A methionine on a strand of the target sits between two strands of a 73-residue minibinder, touched by side chains from both. The target is a calcineurin-like phosphoesterase family protein from Victivallis vadensis.

Target sequence: MVAVDNSYYRFTLQQLTALKNEVAKGLPILLMLHIPLHTDSLYQEMLTKHHQECAYLIGTPAKLQLSYPAIRREQQKTTPATEEFIRYVRQEKQIRAILTGHLHFDYNYIGAFSPTATQYVAGANFHSSAIEFELI

Starting binder: SIRIELHHDHIFIRVRWRDPDGDERRVDHIVPITDEPSRVTVDVELSRGGRTIRIEFFIHFHGGMIIIRIRRN

A model of the two together, with the target as the first chain:
């Protein structure tokens, strides 16, 4: 069995296919992930306001990863399958919210990820991540 | 309203509504994180003698990814 490290920062084509199959069923989707997906604003928040040398995000562009230590670059390498997965999630209107955790602070920027989905990030000092909404 | 919490070994779902008498109602479910799909159903009565609204959560696990589809009928 391959080490879990790579699966934490990568998506496979099998995972994308599974997500597409659920989307095809035509209902609103809440997606839950362990590690937050890259956005420029979240990346800058981690680097500037929280004094981290590198960000712990899925899908950070390779250009921005050039400053990471070599072990970190390999661990967080953004593969083509990962890029395709994130691109799909950004454009898919049935995915209404993304709930993630693992960071040391809370972060909820409406519109920072996509026009239709808000990524909710719970801080590491919380033992859980939560979302609350109304059905119309 | 619907609140969904992600915990290390389960998902917590809370549905709250106001019943026909104006009282606040609440239903809580704990869904273990497993390799098998799960389904949660909550029936909500908003009006006296009226229709019941059914809210269904279809929960699928794929490695570290959790997909929840939500249906209101």
């Amino acid at each position: 069995m391959v080490a879990v490290d790579n699966s934490y920062y990568r998506f496979t084509l099998q995972q994308l296919t599974a997500l597409k199959n659920e989307v095809a069923k035509g209902l609103p989707i809440l997606l839950m992930l362990h590690i937050p997906l890259h956005t420029d604003s979240l990346y800058q928040e981690m680097l500037t306001k929280h004094h981290q040398e590198c960000a712990y995000l899925i899908g950070t562009p390779a250009k921005l990863q050039l400053s990471y230590p070599a072990i970190r670059r390999e661990q967080q390498k953004t593969t083509p399958a990962t890029e395709e997965f994130i691109r799909y999630v950004r454009q898919e209107k049935q995915i209404r919210a993304i709930l993630t955790g693992h960071l040391h602070f809370d972060y909820n920027y409406i519109g920072a990820f996509s026009p239709t989905a808000t990524q909710y990030v719970a801080g590491a000092n919380f033992h859980s991540s939560a979302i609350e909404f109304e059905l119309i | 309203s619907i609140r969904i919490e992600l915990h290390h070994d389960h998902i917590f779902i809370r549905v709250r509504w106001r019943d026909p008498d104006g009282d606040e109602r609440r239903v809580d479910h704990i869904v273990p994180i497993t390799d098998e799909p799960s389904r949660v159903t909550v029936d909500v009565e908003l009006s006296r003698g009226g229709r019941t609204i059914r809210i269904e959560f279809f929960i699928h696990f794929h490695g570290g990814m959790i997909i929840i589809r939500i249906r209101r009928n």

That methionine is M32. Binder strand 6 pairs with the target backbone from P28 to M32, and strand 1 with S129 to F133. Every structure and outcome here is computed rather than measured. Each step alters the incumbent, the best binder so far, and is judged against it.

What does L6R do to affinity for the target?

Result: Predicted affinity rises, and L6R joins the incumbent. On strand 1, both leucine and arginine rest against target M32 and make a backbone hydrogen bond with target S129. These unchanged contacts do not explain the gain.

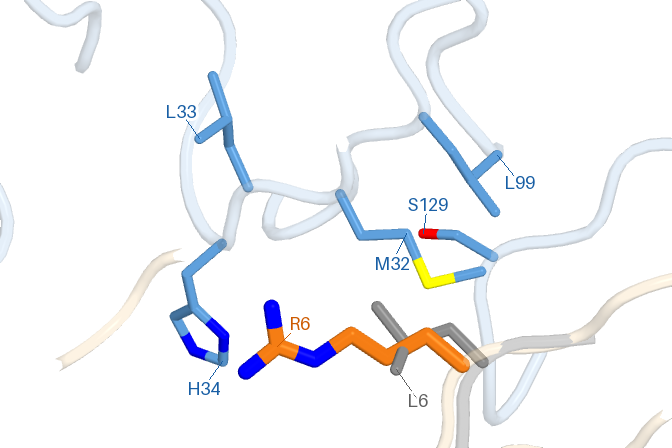
L6R near target M32, H34 and S129, with the old side chain gray, the new one orange and target residues blue. Each close-up shows one of several predicted models, with close polar atoms joined by dashes; the text goes by what most predictions agree on, which may be fewer bonds.

How does R69H affect recognition of the target?

Result: Modelled recognition suffers badly. On strand 6, arginine forms a salt bridge with target E22 and lies against K25, L27 and I29. Histidine keeps these neighbours but offers E22 only a hydrogen bond, and binder F58 loses target L27. Being shorter and mostly uncharged, histidine probably suits the acidic E22 less well.

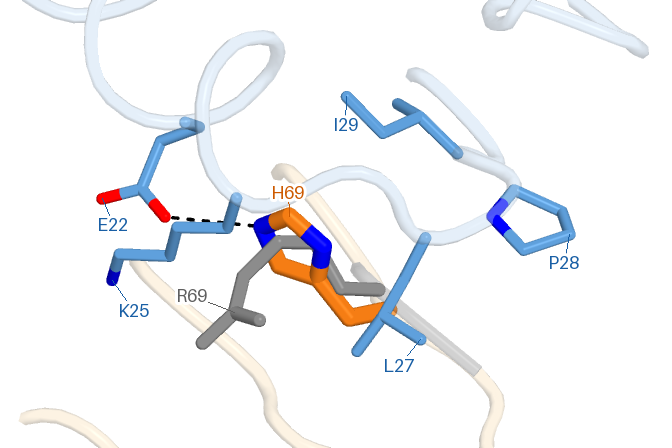
R69H beside target E22, K25, L27 and I29.

Is binding tighter, looser or the same with R3E and R71Y?

Result: Looser, by prediction. Glutamate on strand 1 gives up arginine's salt bridge to target E132 and touches A130 instead, while binder I2 loses its backbone pairing with target F133. Tyrosine on strand 6 preserves the contact with target L27. The trouble seems to lie along strand 1, although neither substitution is tested alone.

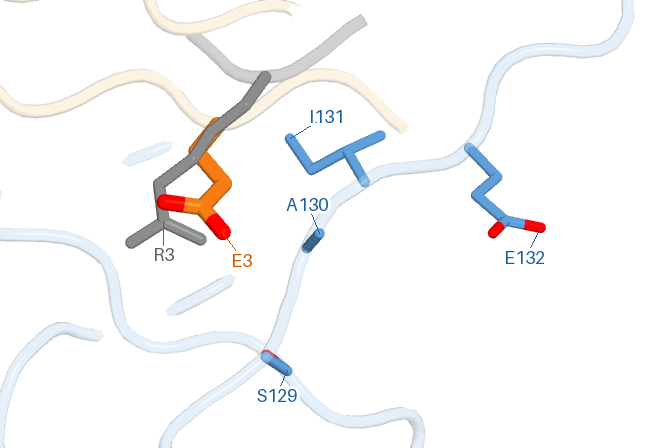
R3E beside target A130 and E132.

Would a variant with R3Y and I11L bind more weakly than the incumbent, or more strongly?

Result: Probably neither; the predictions are roughly equal, and the incumbent stays. Tyrosine lies against target A130 and E132 with no salt bridge, and leucine on strand 2 only grazes target M32, where isoleucine was packed. New hydrogen bonds from binder S1 and E5 to target E132 and S128 may compensate. The salt bridge from position 3 thus appears replaceable.

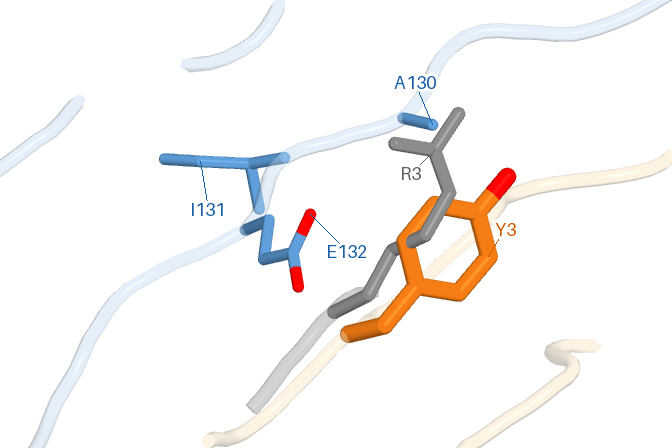
R3Y beside target A130, I131 and E132.

What is the verdict on S1E with M65F?

Result: Strongly detrimental in the model. At the start of strand 1, glutamate loses serine's backbone hydrogen bond to target E134 and brings a negative charge near target E132. On strand 6, phenylalanine keeps methionine's contacts with target Q15, L31 and F85 but trades L33 for L19. Charge repulsion, the fit of a rigid ring, or both could be responsible.

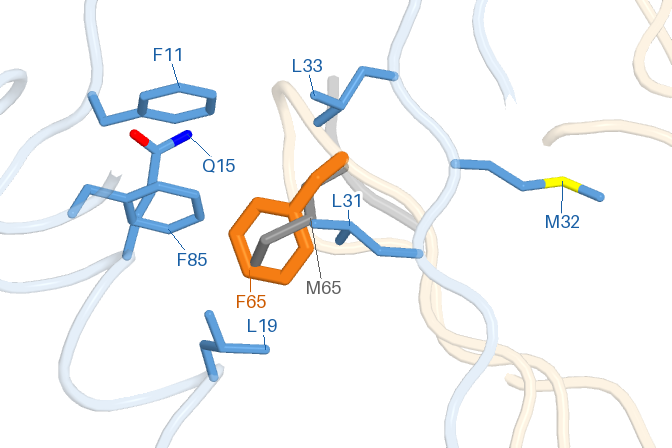
M65F among target Q15, L19, L31, L33 and F85.

Could H60Q with R69W give the binder a tighter hold?

Result: No, a far looser hold is expected. In the incumbent, H60 on strand 5 hydrogen-bonds to target E22, the salt-bridge partner of binder R69. The variant cannot be placed reliably on the target, so its contacts are unknown. Exchanging a positive charge for a bulky ring is one plausible cause.

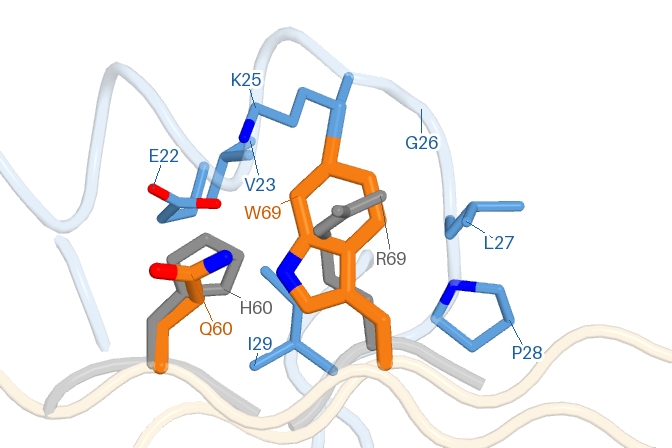
R69W and H60Q with target E22, K25, L27 and I29.

What do H60S and R72I together do to affinity?

Result: They raise computed affinity, and both are carried forward with L6R. The small serine loses histidine's hydrogen bond to target E22 and scarcely reaches that residue. Isoleucine on strand 6 drops arginine's hydrogen bond to the backbone of target I136 and just brushes L135. Binder S1 exchanges its backbone hydrogen bond to target E134 for packing there and a hydrogen bond to E132. The contacts offer no clear explanation, and the credit belongs to the pair.

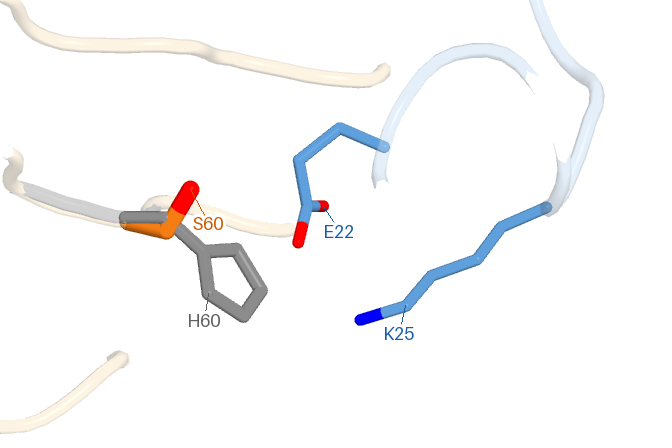
H60S beside target E22 and K25.

What effect does I66N have on how well the binder recognises the target?

Result: Recognition is predicted to suffer. Both residues on strand 6 pair with the backbone of target M32 and lie against it. The likely difference is chemical: a polar amide is costly to take out of water and makes a poorer partner for methionine than isoleucine does.

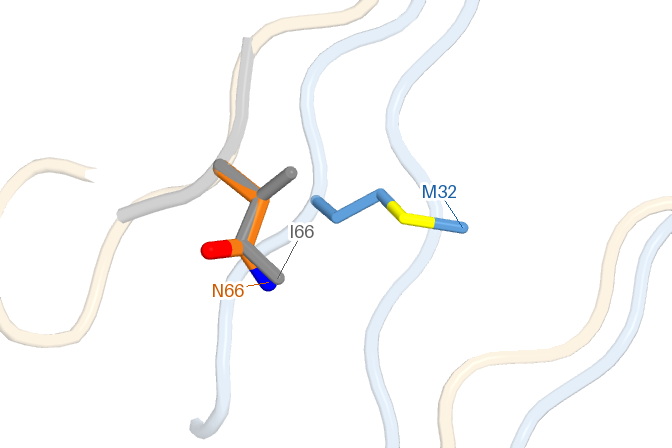
I66N beside target M32.

Does R69M make binding tighter, looser or the same?

Result: Looser, according to the model. Methionine still touches target E22, K25, L27 and I29, but it cannot form the salt bridge to E22. As with histidine, keeping the neighbours is not enough, which suggests that arginine's charge matters despite the positive target K25 nearby.

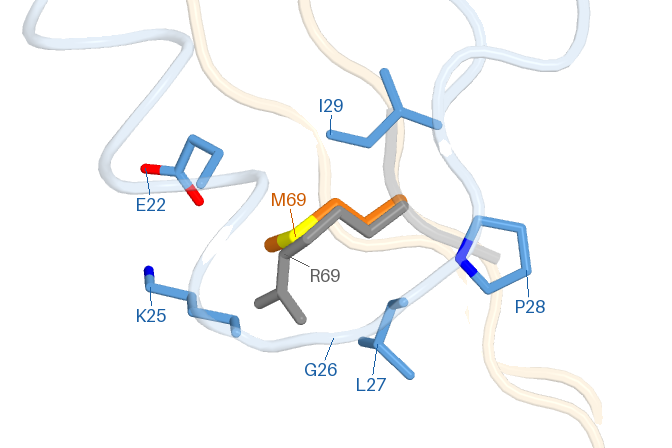
R69M beside target E22, K25, L27 and I29.

Would G63L with I67L bind more weakly or more strongly?

Result: More weakly, the prediction suggests. In the loop, leucine 63 keeps glycine's backbone hydrogen bond to target Q15 and adds packing against Q14 and Q15. On strand 6, leucine 67 retains target L19, E22 and I29 and adds L31. Elsewhere, binder I4 loses target M32, and binder H62 shifts its hydrogen bond from target Q15 to E22. The loop may need glycine's flexibility, or the strand may prefer isoleucine; this step cannot separate the two.

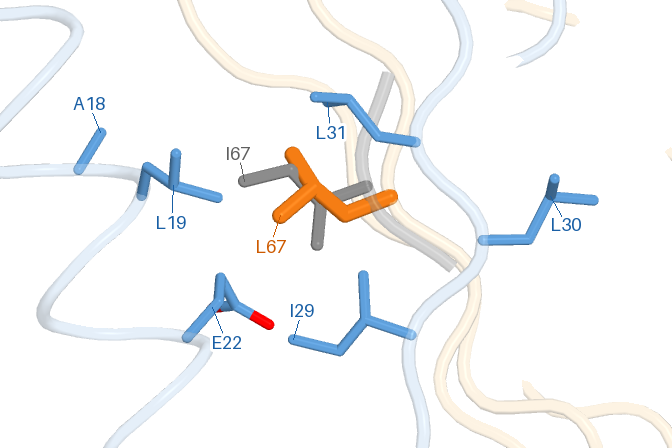
I67L among target L19, E22, I29 and L31.

And the verdict on I55P?

Result: Neutral as computed, so the incumbent stands. Isoleucine on strand 5 sits against target L135, which proline hardly touches. Proline usually disturbs strands because it lacks a backbone amide hydrogen, so both this position and its contact appear forgiving.

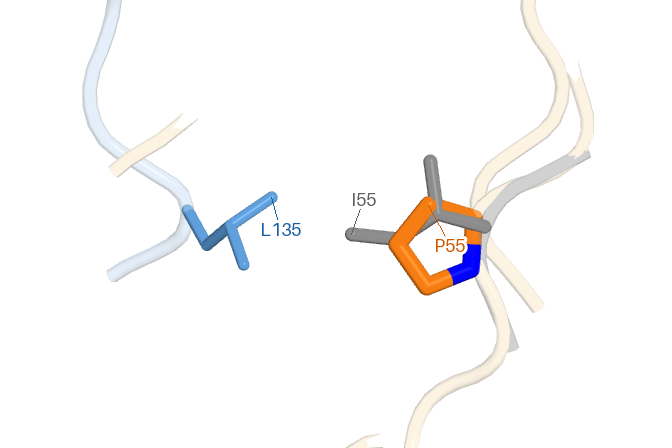
I55P beside target L135.

Could I55M with F58H tighten the hold?

Result: No, the modelled hold stays similar, and neither is kept. Methionine maintains the contact with target L135, while histidine, also on strand 5, largely gives up phenylalanine's contact with target L27. That contact may contribute little, or new packing of binder I72 against target L135 may offset its loss.

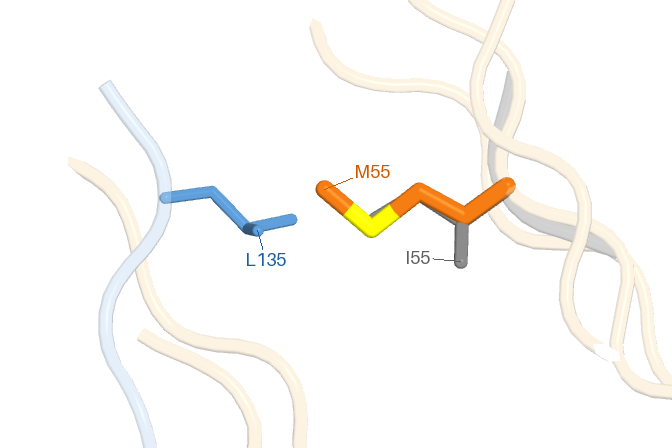
I55M beside target L135.

What happens to affinity with I2F and E5A?

Result: It is predicted to fall. On strand 1, phenylalanine keeps isoleucine's contacts with target F133 and L135, and alanine, like glutamate, touches target A130. However, binder R3 loses its salt bridge to target E132, and binder I11 loses target M32. Either substitution may subtly change how the strand is seated.

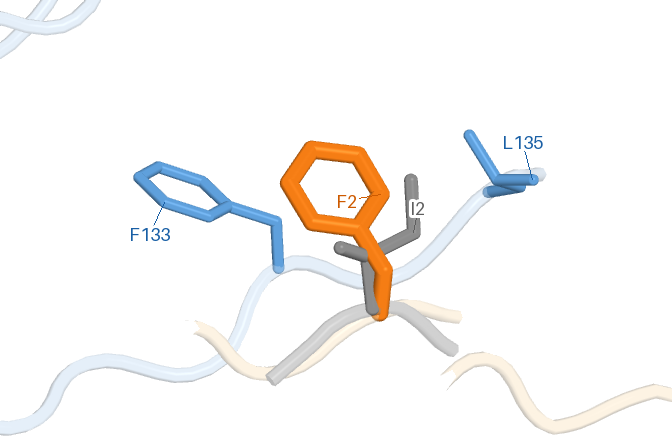
I2F beside target F133 and L135.

How does recognition respond to I4L?

Result: It looks essentially the same in the model, and I4 stays. Leucine keeps the strand 1 backbone pairing with target I131, but its side chain moves from target L30 and M32 to I131. Binder R6 gains a hydrogen bond to the backbone of target M32, which may help balance the exchange.

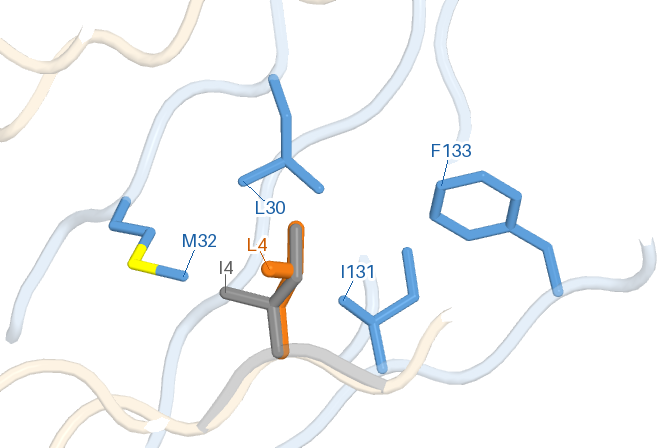
I4L among target L30, M32, I131 and F133.

Tighter, looser or the same with I11K?

Result: Much looser, by prediction. Isoleucine reaches target M32 from strand 2, whereas lysine finds no stable contact with the target. Binder I2, I4 and R6 also lose their packing against target L135, L30 and M32, respectively. Since leucine is tolerated here alongside R3Y while hardly touching M32, the likelier problem is a charge introduced into a hydrophobic cluster.

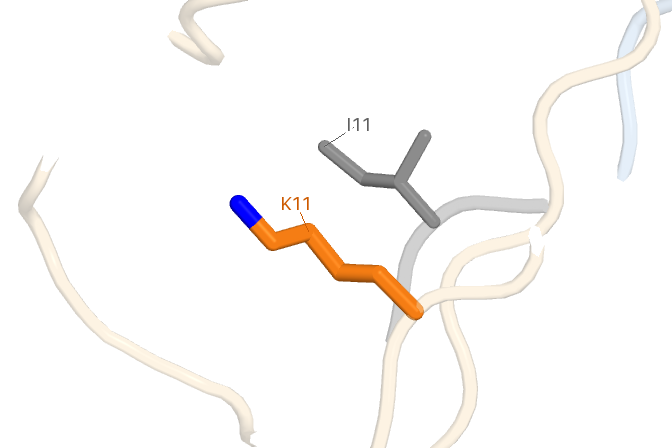
I11K, with the old binder laid onto the new pose and no target residue close enough to be drawn.

Would I68Q with R71G bind more weakly than the incumbent, or more strongly?

Result: Far weaker binding is expected. In the incumbent, I68 pairs with the backbone of target L30 and nestles against L30 and M32, while binder R71 leans on target L27. No dependable placement emerges for the variant. A polar glutamine could spoil the hydrophobic patch and a flexible glycine could loosen strand 6, but their shares are unknown.

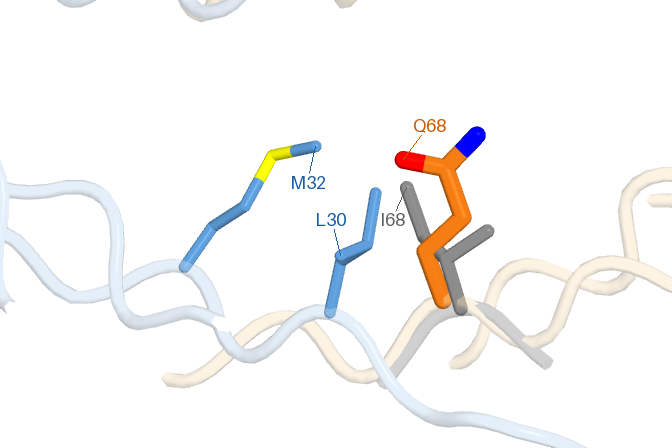
I68Q with target L30 and M32.

The best design overall carries L6R, H60S and R72I. It is predicted to be far better than the start, with a confidently modelled interface in which binder R6 also hydrogen-bonds to target H34.

Final binder: SIRIERHHDHIFIRVRWRDPDGDERRVDHIVPITDEPSRVTVDVELSRGGRTIRIEFFISFHGGMIIIRIRIN

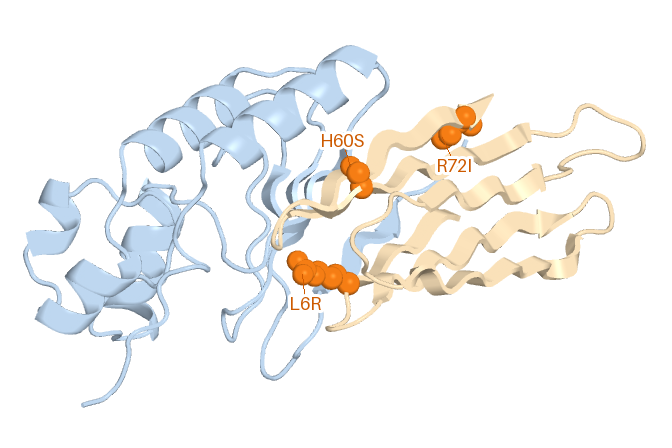
The final complex, with the target pale blue, the binder pale orange and the side chains that differ from the start as orange spheres.

What, then, does this target want? The predictions favor backbone pairing through binder strands 1 and 6, with hydrophobic side chains at 4, 11, 66 and 68 around target L30 and M32. They favor arginine at 69, facing target E22, arginine over leucine at 6, and serine 60 together with isoleucine 72. On the evidence of paired substitutions only, they also favor keeping binder I2, G63, M65 and I67, while 55 and 58 look permissive. They disfavor polar or charged replacements at 11 and 66, probably also at 68, loss of the positive charge at 69, and possibly acidic residues at 1 and 3 near target E132.